The target is a DUF3574 domain-containing protein from Planctomycetia.

Target sequence: MKRKGRRRQSSERVVECSFFIPIRRDANLSDGLPHGSKAWEQLDKAVYDLFEGMTAAPGYHRGFYRDPDTGQRVDDESRQFIVAVPESRLDELRQVLADACGWFFQKCIYLSIAGQVEFVKKP

Starting nanobody, numbered sequentially along the chain: EVQLVESGGGQVETGGSLRLSCQASGSTDDIEGMAWFRQRPGKEREFVATINSEDGTTTYGSSVKGRFTISRDNAKSTVYLQMNSLKPEDTAVYYCYAVYFGRGSWGQGTQVTVSS

Folding the sequences together gives this model.
């Protein structure tokens, strides 16, 4: 319940959004090394300026598989972020993630909107 | 903006050595890492070596590890590639690459030719 006289009551539905950013630059676009602090700071700023908050999941999301040609283990790591976004503002999040493709040297970024998956690409 | 100028390429016999240099200019304080790539005849560009600008950590491609050494001179914003025990398979155009926020810059490339 909103405090009287300080905020307008909002009935707009807010949707939980989740996105994953690999910790390394794509080896086909750049050098394959981990991102520097400036890329992460830019993401934090962009999301904060628009939505006034974001939650980073603890730790990294790790995947791994055995390379069928060499037999060696290959690891894949990403950070997960969660942000609550009013439905009318989902395109603003998509635009931030499109820009983030550039900041993080990614072809696309995995975005989940209430369980519905998109791959956001560079503009 | 960062500009990169490579030098030190040339022709050398199998088993020989060359040292490549890459001088960075412009906004060099923003560089997060510098690397060497190469493009062998008929092949796609491939990673050779990289050095992290903050902690100096180095990483090498498997085909050059133990023979090539990347290093830097922080005072001159210059990165070097010492190439020893050269093989004909090392014949390629070698490119310097610098990565900084949201951008990468490539040098013009320098030819290395290793004769039998």
């Amino acid at each position: 319940m909103k405090r009287k006289g300080r905020r307008r009551q909002s009935s707009e539905r807010v949707v939980e959004c989740s996105f994953f950013i690999p910790i390394r630059r794509d080896a086909n676009l750049s050098d394959g090394l981990p991102h520097g602090s400036k890329a992460w700071e830019q993401l934090d700023k962009a999301v904060y300026d628009l939505f006034e908050g974001m939650t980073a999941a603890p730790g990294y999301h790790r995947g791994f598989y055995r390379d069928p040609d060499t037999g060696q283990r290959v690891d894949d790591e990403s950070r997960q972020f969660i942000v609550a976004v009013p439905e009318s503002r989902l395109d603003e999040l998509r635009q931030v993630l499109a820009d983030a493709c550039g900041w993080f040297f990614q072809k696309c970024i995995y975005l989940s909107i209430a369980g519905q998956v998109e791959f956001v690409k560079k503009p | 903006e960062v500009q990169l100028v490579e030098s030190g390429g040339g022709q050398v016999e199998t088993g020989g050595s060359l040292r490549l240099s890459c001088q960075a200019s412009g906004s060099t304080d923003d560089i997060e890492g510098m690397a060497w790539f190469r493009q062998r005849p008929g092949k796609e560009r491939e990673f050779v070596a990289t050095i992290n600008s903050e902690d100096g950590t180095t990483t090498y491609g498997s085909s050059v590890k133990g023979r090539f050494t990347i290093s830097r001179d922080n005072a001159k914003s210059t990165v070097y590639l010492q190439m020893n025990s050269l093989k004909p398979e090392d014949t390629a155009v070698y490119y310097c690459y610098a990565v900084y926020f949201g951008r990468g810059s490539w040098g013009q490339g320098t030819q290395v030719t290793v004769s039998s």

All structures here are computed, and every gain or loss in binding is a model's assessment of the interface rather than a measurement.

## Tyrosine at 101

Does binding get worse or better with F101Y in the binder's CDR3? Worse, the model predicts. In the starting design, our first template, F101 rests against the target's helical residues K38, A39, Q42 and W103. With just a hydroxyl added, the binder can no longer be placed reliably, perhaps because a polar tip is awkward here.

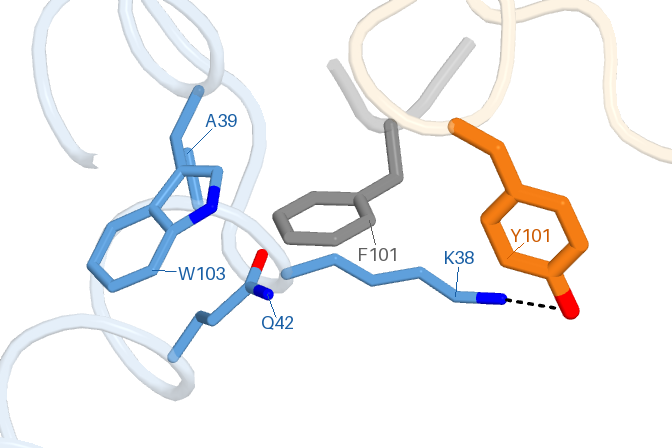
F101Y beside target K38, A39, Q42 and W103, with the old side chain gray, the new one orange and target residues blue. Dashes in these pictures mark polar contacts in a single prediction; the text goes by what most predictions agree on, which may be fewer bonds.

## Leucine at 101

Does F101L hurt or help? It hurts predicted binding, and the pose is again uncertain. Leucine is still hydrophobic, but probably cannot cover that helical patch as a flat ring does.

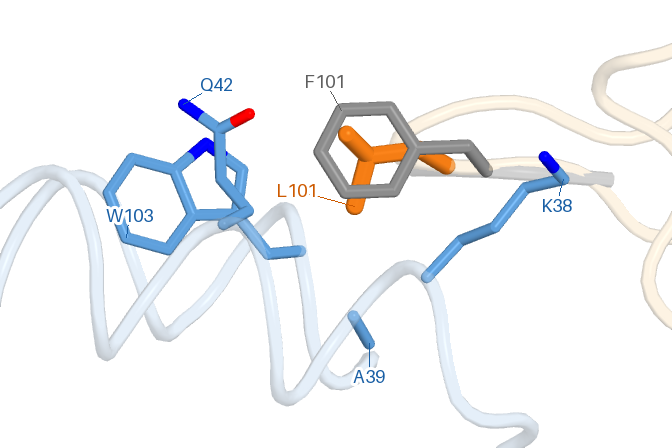
F101L with target K38, A39, Q42 and W103.

## Tryptophan at 97

What is the verdict on Y97W: help, hindrance or neither? A predicted hindrance. Y97, in CDR3, lies against the target's S30 and D31 and hydrogen-bonds to S30. Tryptophan lacks the hydroxyl and may be too bulky for this loop, and no dependable pose emerges.

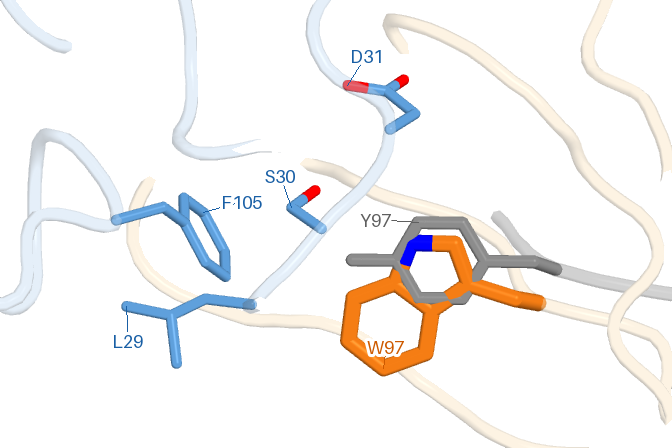
Y97W near target L29, S30, D31 and F105.

## Aspartate at 100

Is binding worse or better with Y100D? Neither, by the model's estimate. Both tyrosine and aspartate only graze the target's F105, so this CDR3 ring seems dispensable. The binder's E32 gains a hydrogen bond to the backbone of target G36, but the template stays.

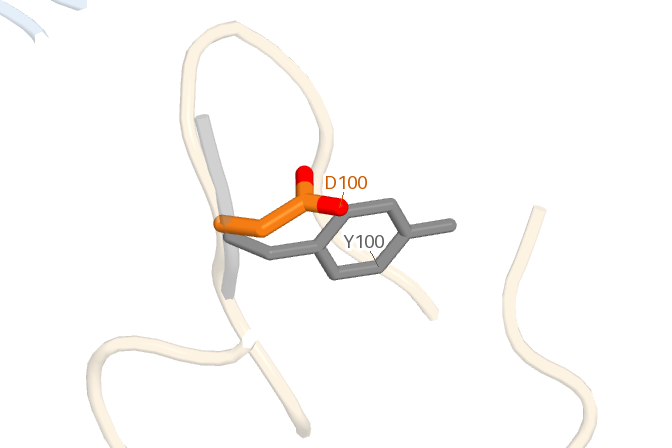
Y100D, with no target residue close enough to draw.

## Glutamine at 97

Does Y97Q hurt or help the binder? It is predicted to hurt. Glutamine can form hydrogen bonds, but has no ring to lay against the target's S30 and D31. The model cannot settle on a placement, which suggests that polarity alone is not enough.

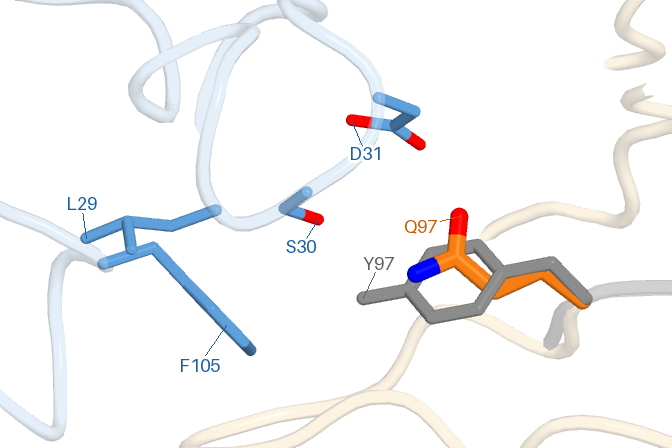
Y97Q laid onto the earlier pose, near target L29, S30, D31 and F105.

## Positions 97, 99 and 102

Are Y97T, V99Q and G102V together a help or a hindrance? A hindrance in the prediction, with no trustworthy pose. They remove the ring at 97, put a polar group where V99 meets the target's R25 and F105, and stiffen CDR3 at a glycine that skims the target's G102, W103 and F105. Any of these could be responsible.

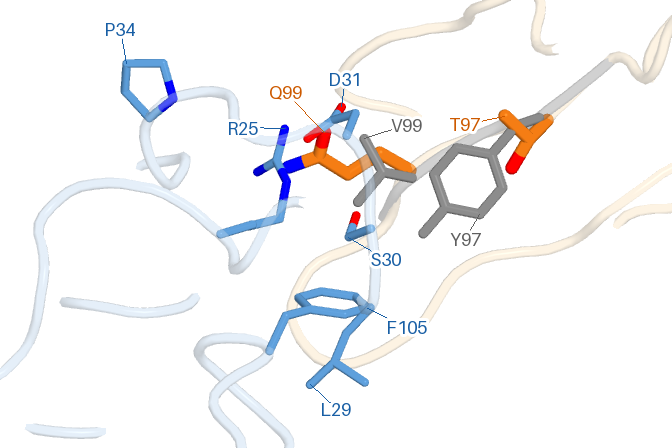
V99Q and Y97T laid onto the earlier pose, near target R25, S30, D31 and F105.

## Positions 30, 97 and 103

Does binding get worse or better with D30E, Y97H and R103S? Far better, the model predicts, and this becomes the template.

The binder shifts its pose. H97 stays against the target's D31 and hydrogen-bonds to it instead of S30, a natural pairing of a ring NH with a carboxylate. In CDR1, the binder's E32 now lies against target G36 and hydrogen-bonds to the backbone of S37 and K38, where the start of a helix typically welcomes a negative charge. S103 brushes the target's R25 and F105, and shedding arginine may ease repulsion from R25.

There are losses too. D30's salt bridge to target K38 gives way to a glancing contact, and the binder's T50 and V99 ease away from target L33 and F105, respectively. No single change can take the credit.

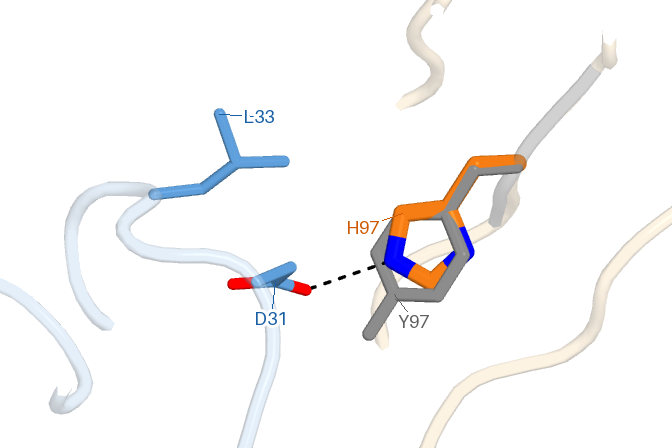
Y97H with target D31 and L33, the old binder laid onto the new pose.

## Serine at 50

Does T50S, in CDR2, hurt or help? It hurts, according to the model. Serine drops a methyl group, but both residues make only faint contact with the target's L33, so the contacts leave the result unexplained.

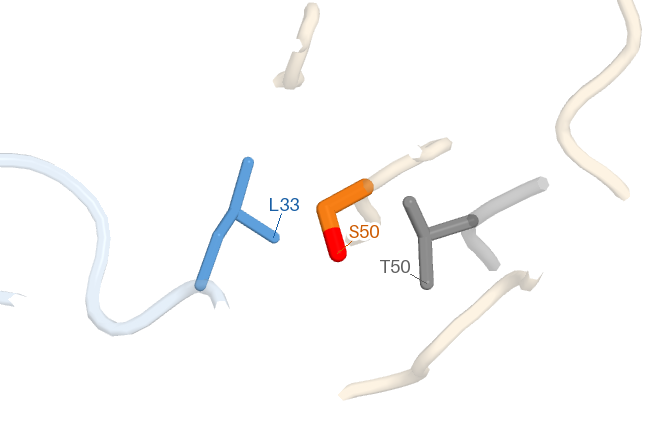
T50S beside target L33.

## Isoleucine at 101

What about F101I: help, hindrance or neither? A predicted hindrance. Isoleucine reaches the same target residues, K38, A39, Q42 and W103. The difference presumably lies in the fit, since a branched chain offers less flat surface than a ring.

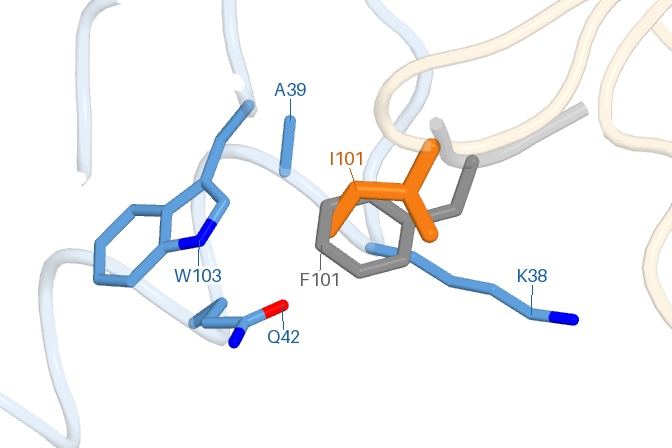
F101I with target K38, A39, Q42 and W103.

## Positions 30, 101 and 103

Is binding worse or better with E30D, F101L and S103Q? Far worse in the model, and the placement becomes unreliable. E30 and S103 had only light contacts, whereas F101 filled the helical patch. Leucine there was already unfavorable alone, making it the leading suspect, though the others may contribute.

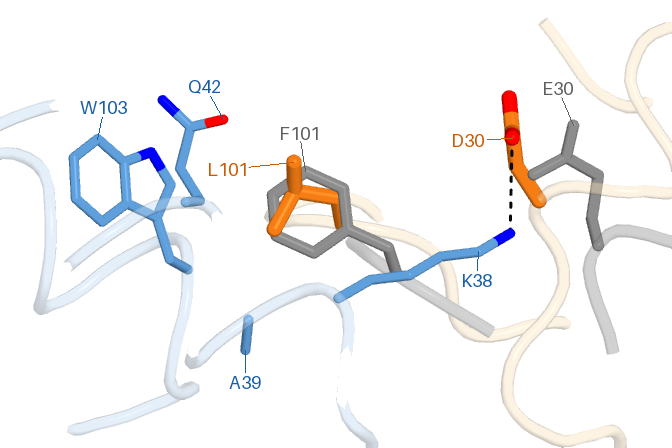
F101L and E30D near target K38, A39, Q42 and W103.

## Glycine at 99

Does V99G hurt or help? It hurts predicted binding badly, leaving no convincing pose. V99 leans on the target's R25, whose long stem offers a nonpolar surface. Glycine removes that support and may also loosen CDR3.

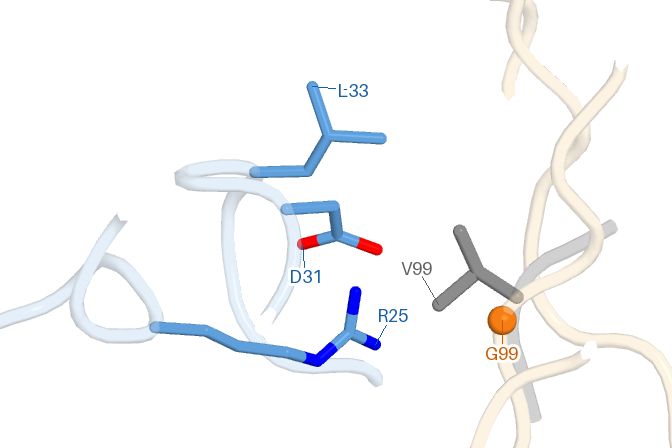
V99G near target R25, D31 and L33.

## Methionine at 102

What is the verdict on the binder's G102M? A predicted help, and it joins the template. Glycine only skimmed the target's F105, while methionine settles against the target's G102 and W103. Its flexible, nonpolar chain seems well suited to the space between a glycine and a tryptophan ring.

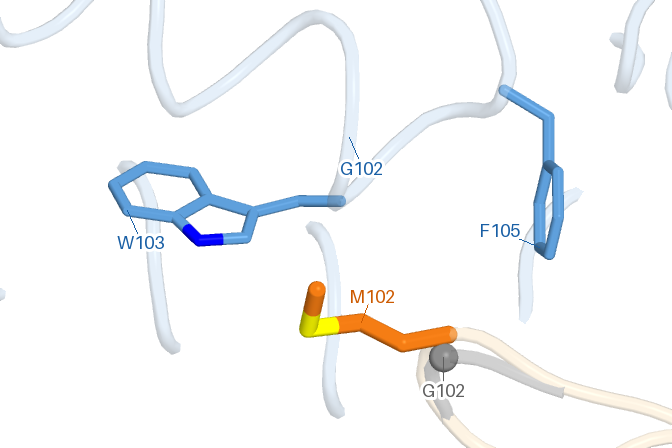
Binder G102M with target G102, W103 and F105.

## Tyrosine at 102

Does binding get worse or better with M102Y? Far worse, the model predicts. Tyrosine keeps the contact with target W103 but loses target G102. Two hydrogen bonds in the template also disappear: binder E32 to the backbone of target S37, and binder S103's backbone to target R25. The rigid ring may push the binder out of register.

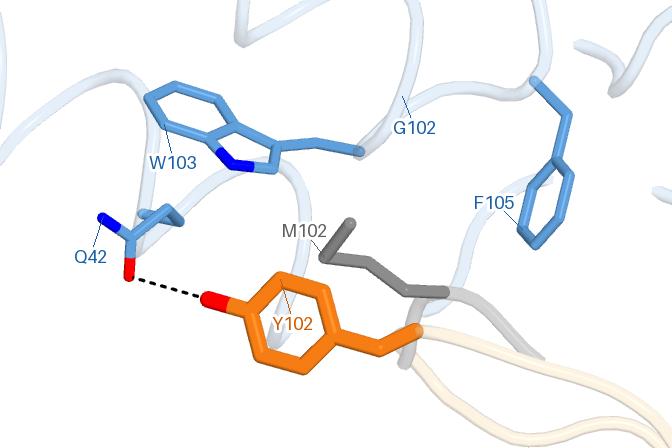
M102Y with target Q42, G102, W103 and F105.

## Positions 32, 100 and 103

Do E32K, Y100V and S103T hurt or help? Together they sharply hurt predicted binding, and the pose is uncertain. The binder's Y100 and S103 bond to target R25 through their backbones, which other residues could also do. E32K, however, puts a positive charge by the backbone of target S37 and K38, a plausible but unisolated cause.

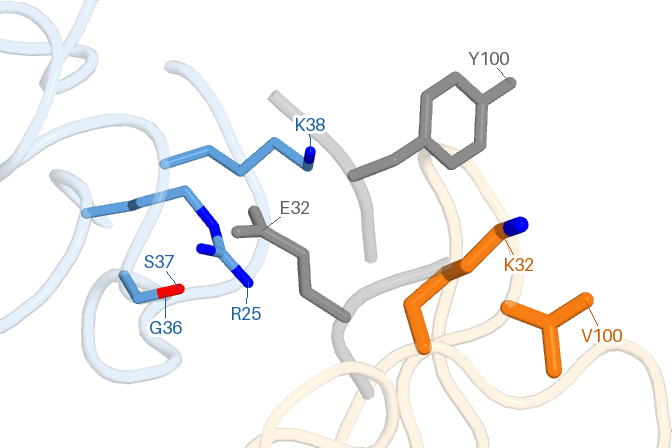
E32K and Y100V near target R25, G36, S37 and K38.

## Positions 32, 100 and 101

Are E32K, Y100D and F101W a help or a hindrance? A major predicted hindrance, with no reliable placement. Y100D was neutral on the first template. Suspicion falls more on the charge reversal beside target K38, and on tryptophan crowding F101's place against the helices.

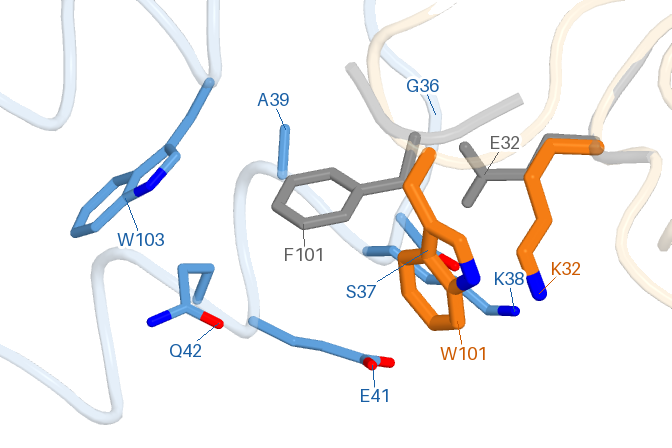
F101W and E32K laid onto the earlier pose, near target S37, K38, Q42 and W103.

## Positions 99, 100 and 103

Is binding worse or better with V99I, Y100N and S103L? Far worse, as computed, and the model cannot place the binder with confidence. All three original residues meet the target's R25, V99 by close contact and the others through backbone hydrogen bonds. Extra bulk at 99 and 103 might disturb that arrangement, but the effects cannot be separated.

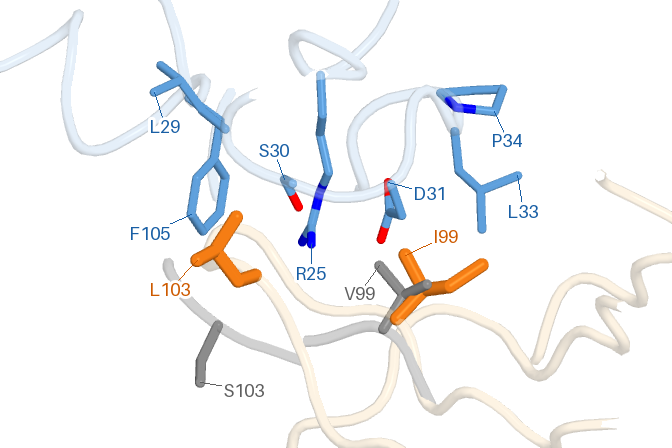
V99I and S103L laid onto the earlier pose, near target R25, D31, L33 and F105.

## Positions 30, 99 and 101

Do E30G, V99M and F101Y hurt or help? Neither, in the prediction, so the template stays. Position 30 remains marginal to target K38, and M99 keeps target R25 while reaching L33. Y101 holds K38, A39 and W103 but loses Q42, and the binder's M102 slips off target G102. Gains and losses may cancel. Tyrosine at 101, unfavorable on the first template, is tolerated in this setting.

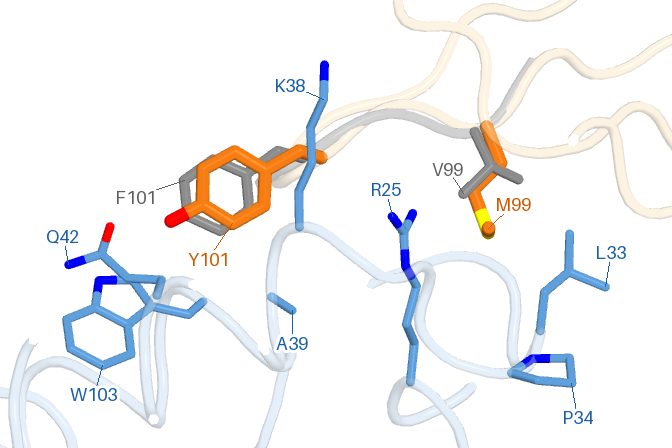
F101Y and V99M with target R25, L33, K38, A39, Q42 and W103.

## Valine at 102

What is the verdict on M102V? A hindrance, the model predicts. Valine still meets target W103 but no longer target G102, and the backbone hydrogen bond from binder S103 to target R25 goes. Being nonpolar seems insufficient without methionine's reach and flexibility.

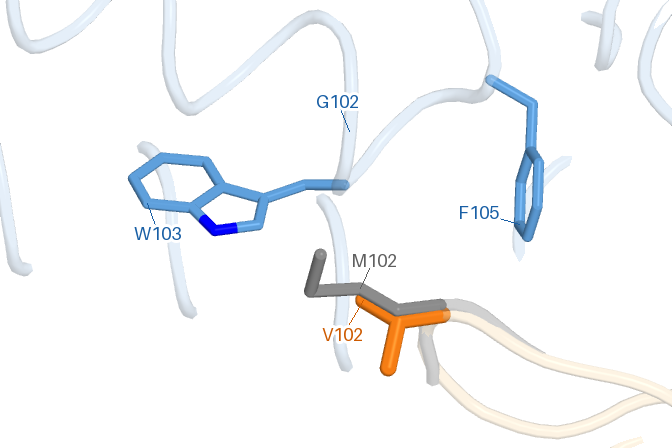
M102V with target G102, W103 and F105.

## Valine at 100

Does binding get worse or better with Y100V alone? Better, the model predicts, and the change is kept. The backbone hydrogen bond to target R25 is there before and after, so contacts do not explain the gain. Valine may simply favor a useful loop shape. The result also hints that it was not the problem when paired with E32K and S103T.

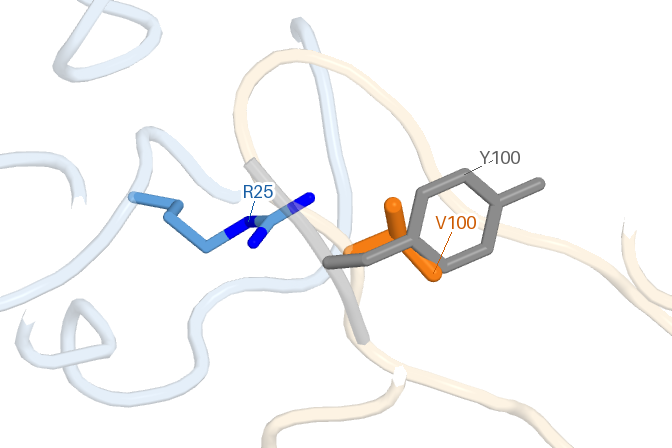
Y100V beside target R25.

## What the target wants

The best design carries D30E, Y97H, Y100V, G102M and R103S. It has a confidently modelled interface and is predicted to bind far better than the starting nanobody.

Final sequence: EVQLVESGGGQVETGGSLRLSCQASGSTDEIEGMAWFRQRPGKEREFVATINSEDGTTTYGSSVKGRFTISRDNAKSTVYLQMNSLKPEDTAVYYCHAVVFMSGSWGQGTQVTVSS

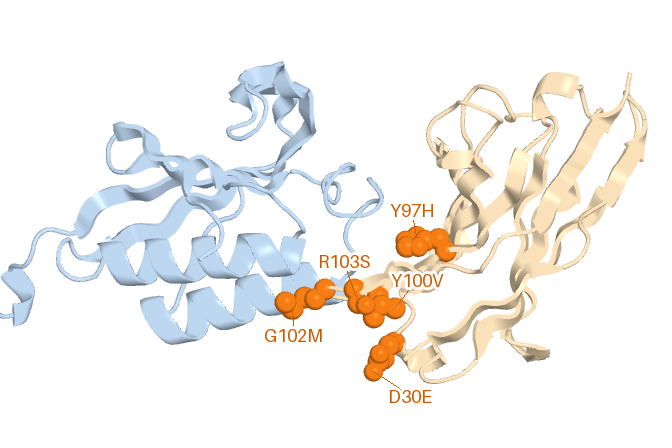
The final complex, with the target pale blue, the binder pale orange and the changed side chains as orange spheres.

Against the target's helices, the predictions favor phenylalanine at binder position 101, covering K38, A39, Q42 and W103, and flexible methionine at 102, spanning target G102 and W103. They favor keeping the binder's acidic E32 at the backbone of target S37 and K38, with CDR2's E54 also hydrogen-bonding to S37.

Along the target's loops, the favored design offers D31 a compact hydrogen-bonding ring, H97, although that change was never tested alone. The binder's framework residues F37 and F47 cover target L33, with F37 also meeting D31. Target R25 takes backbone hydrogen bonds from binder positions 100 and 103, where modestly sized valine and serine serve well. A nonpolar side chain at 99 and threonine at 50 look worth keeping, while the starting salt bridge from position 30 appears dispensable.

The predictions disfavor leucine or isoleucine at 101, tyrosine or valine at 102, glycine at 99, and tryptophan or glutamine at 97. Lysine at 32 also looks best avoided, though it appeared only alongside other changes.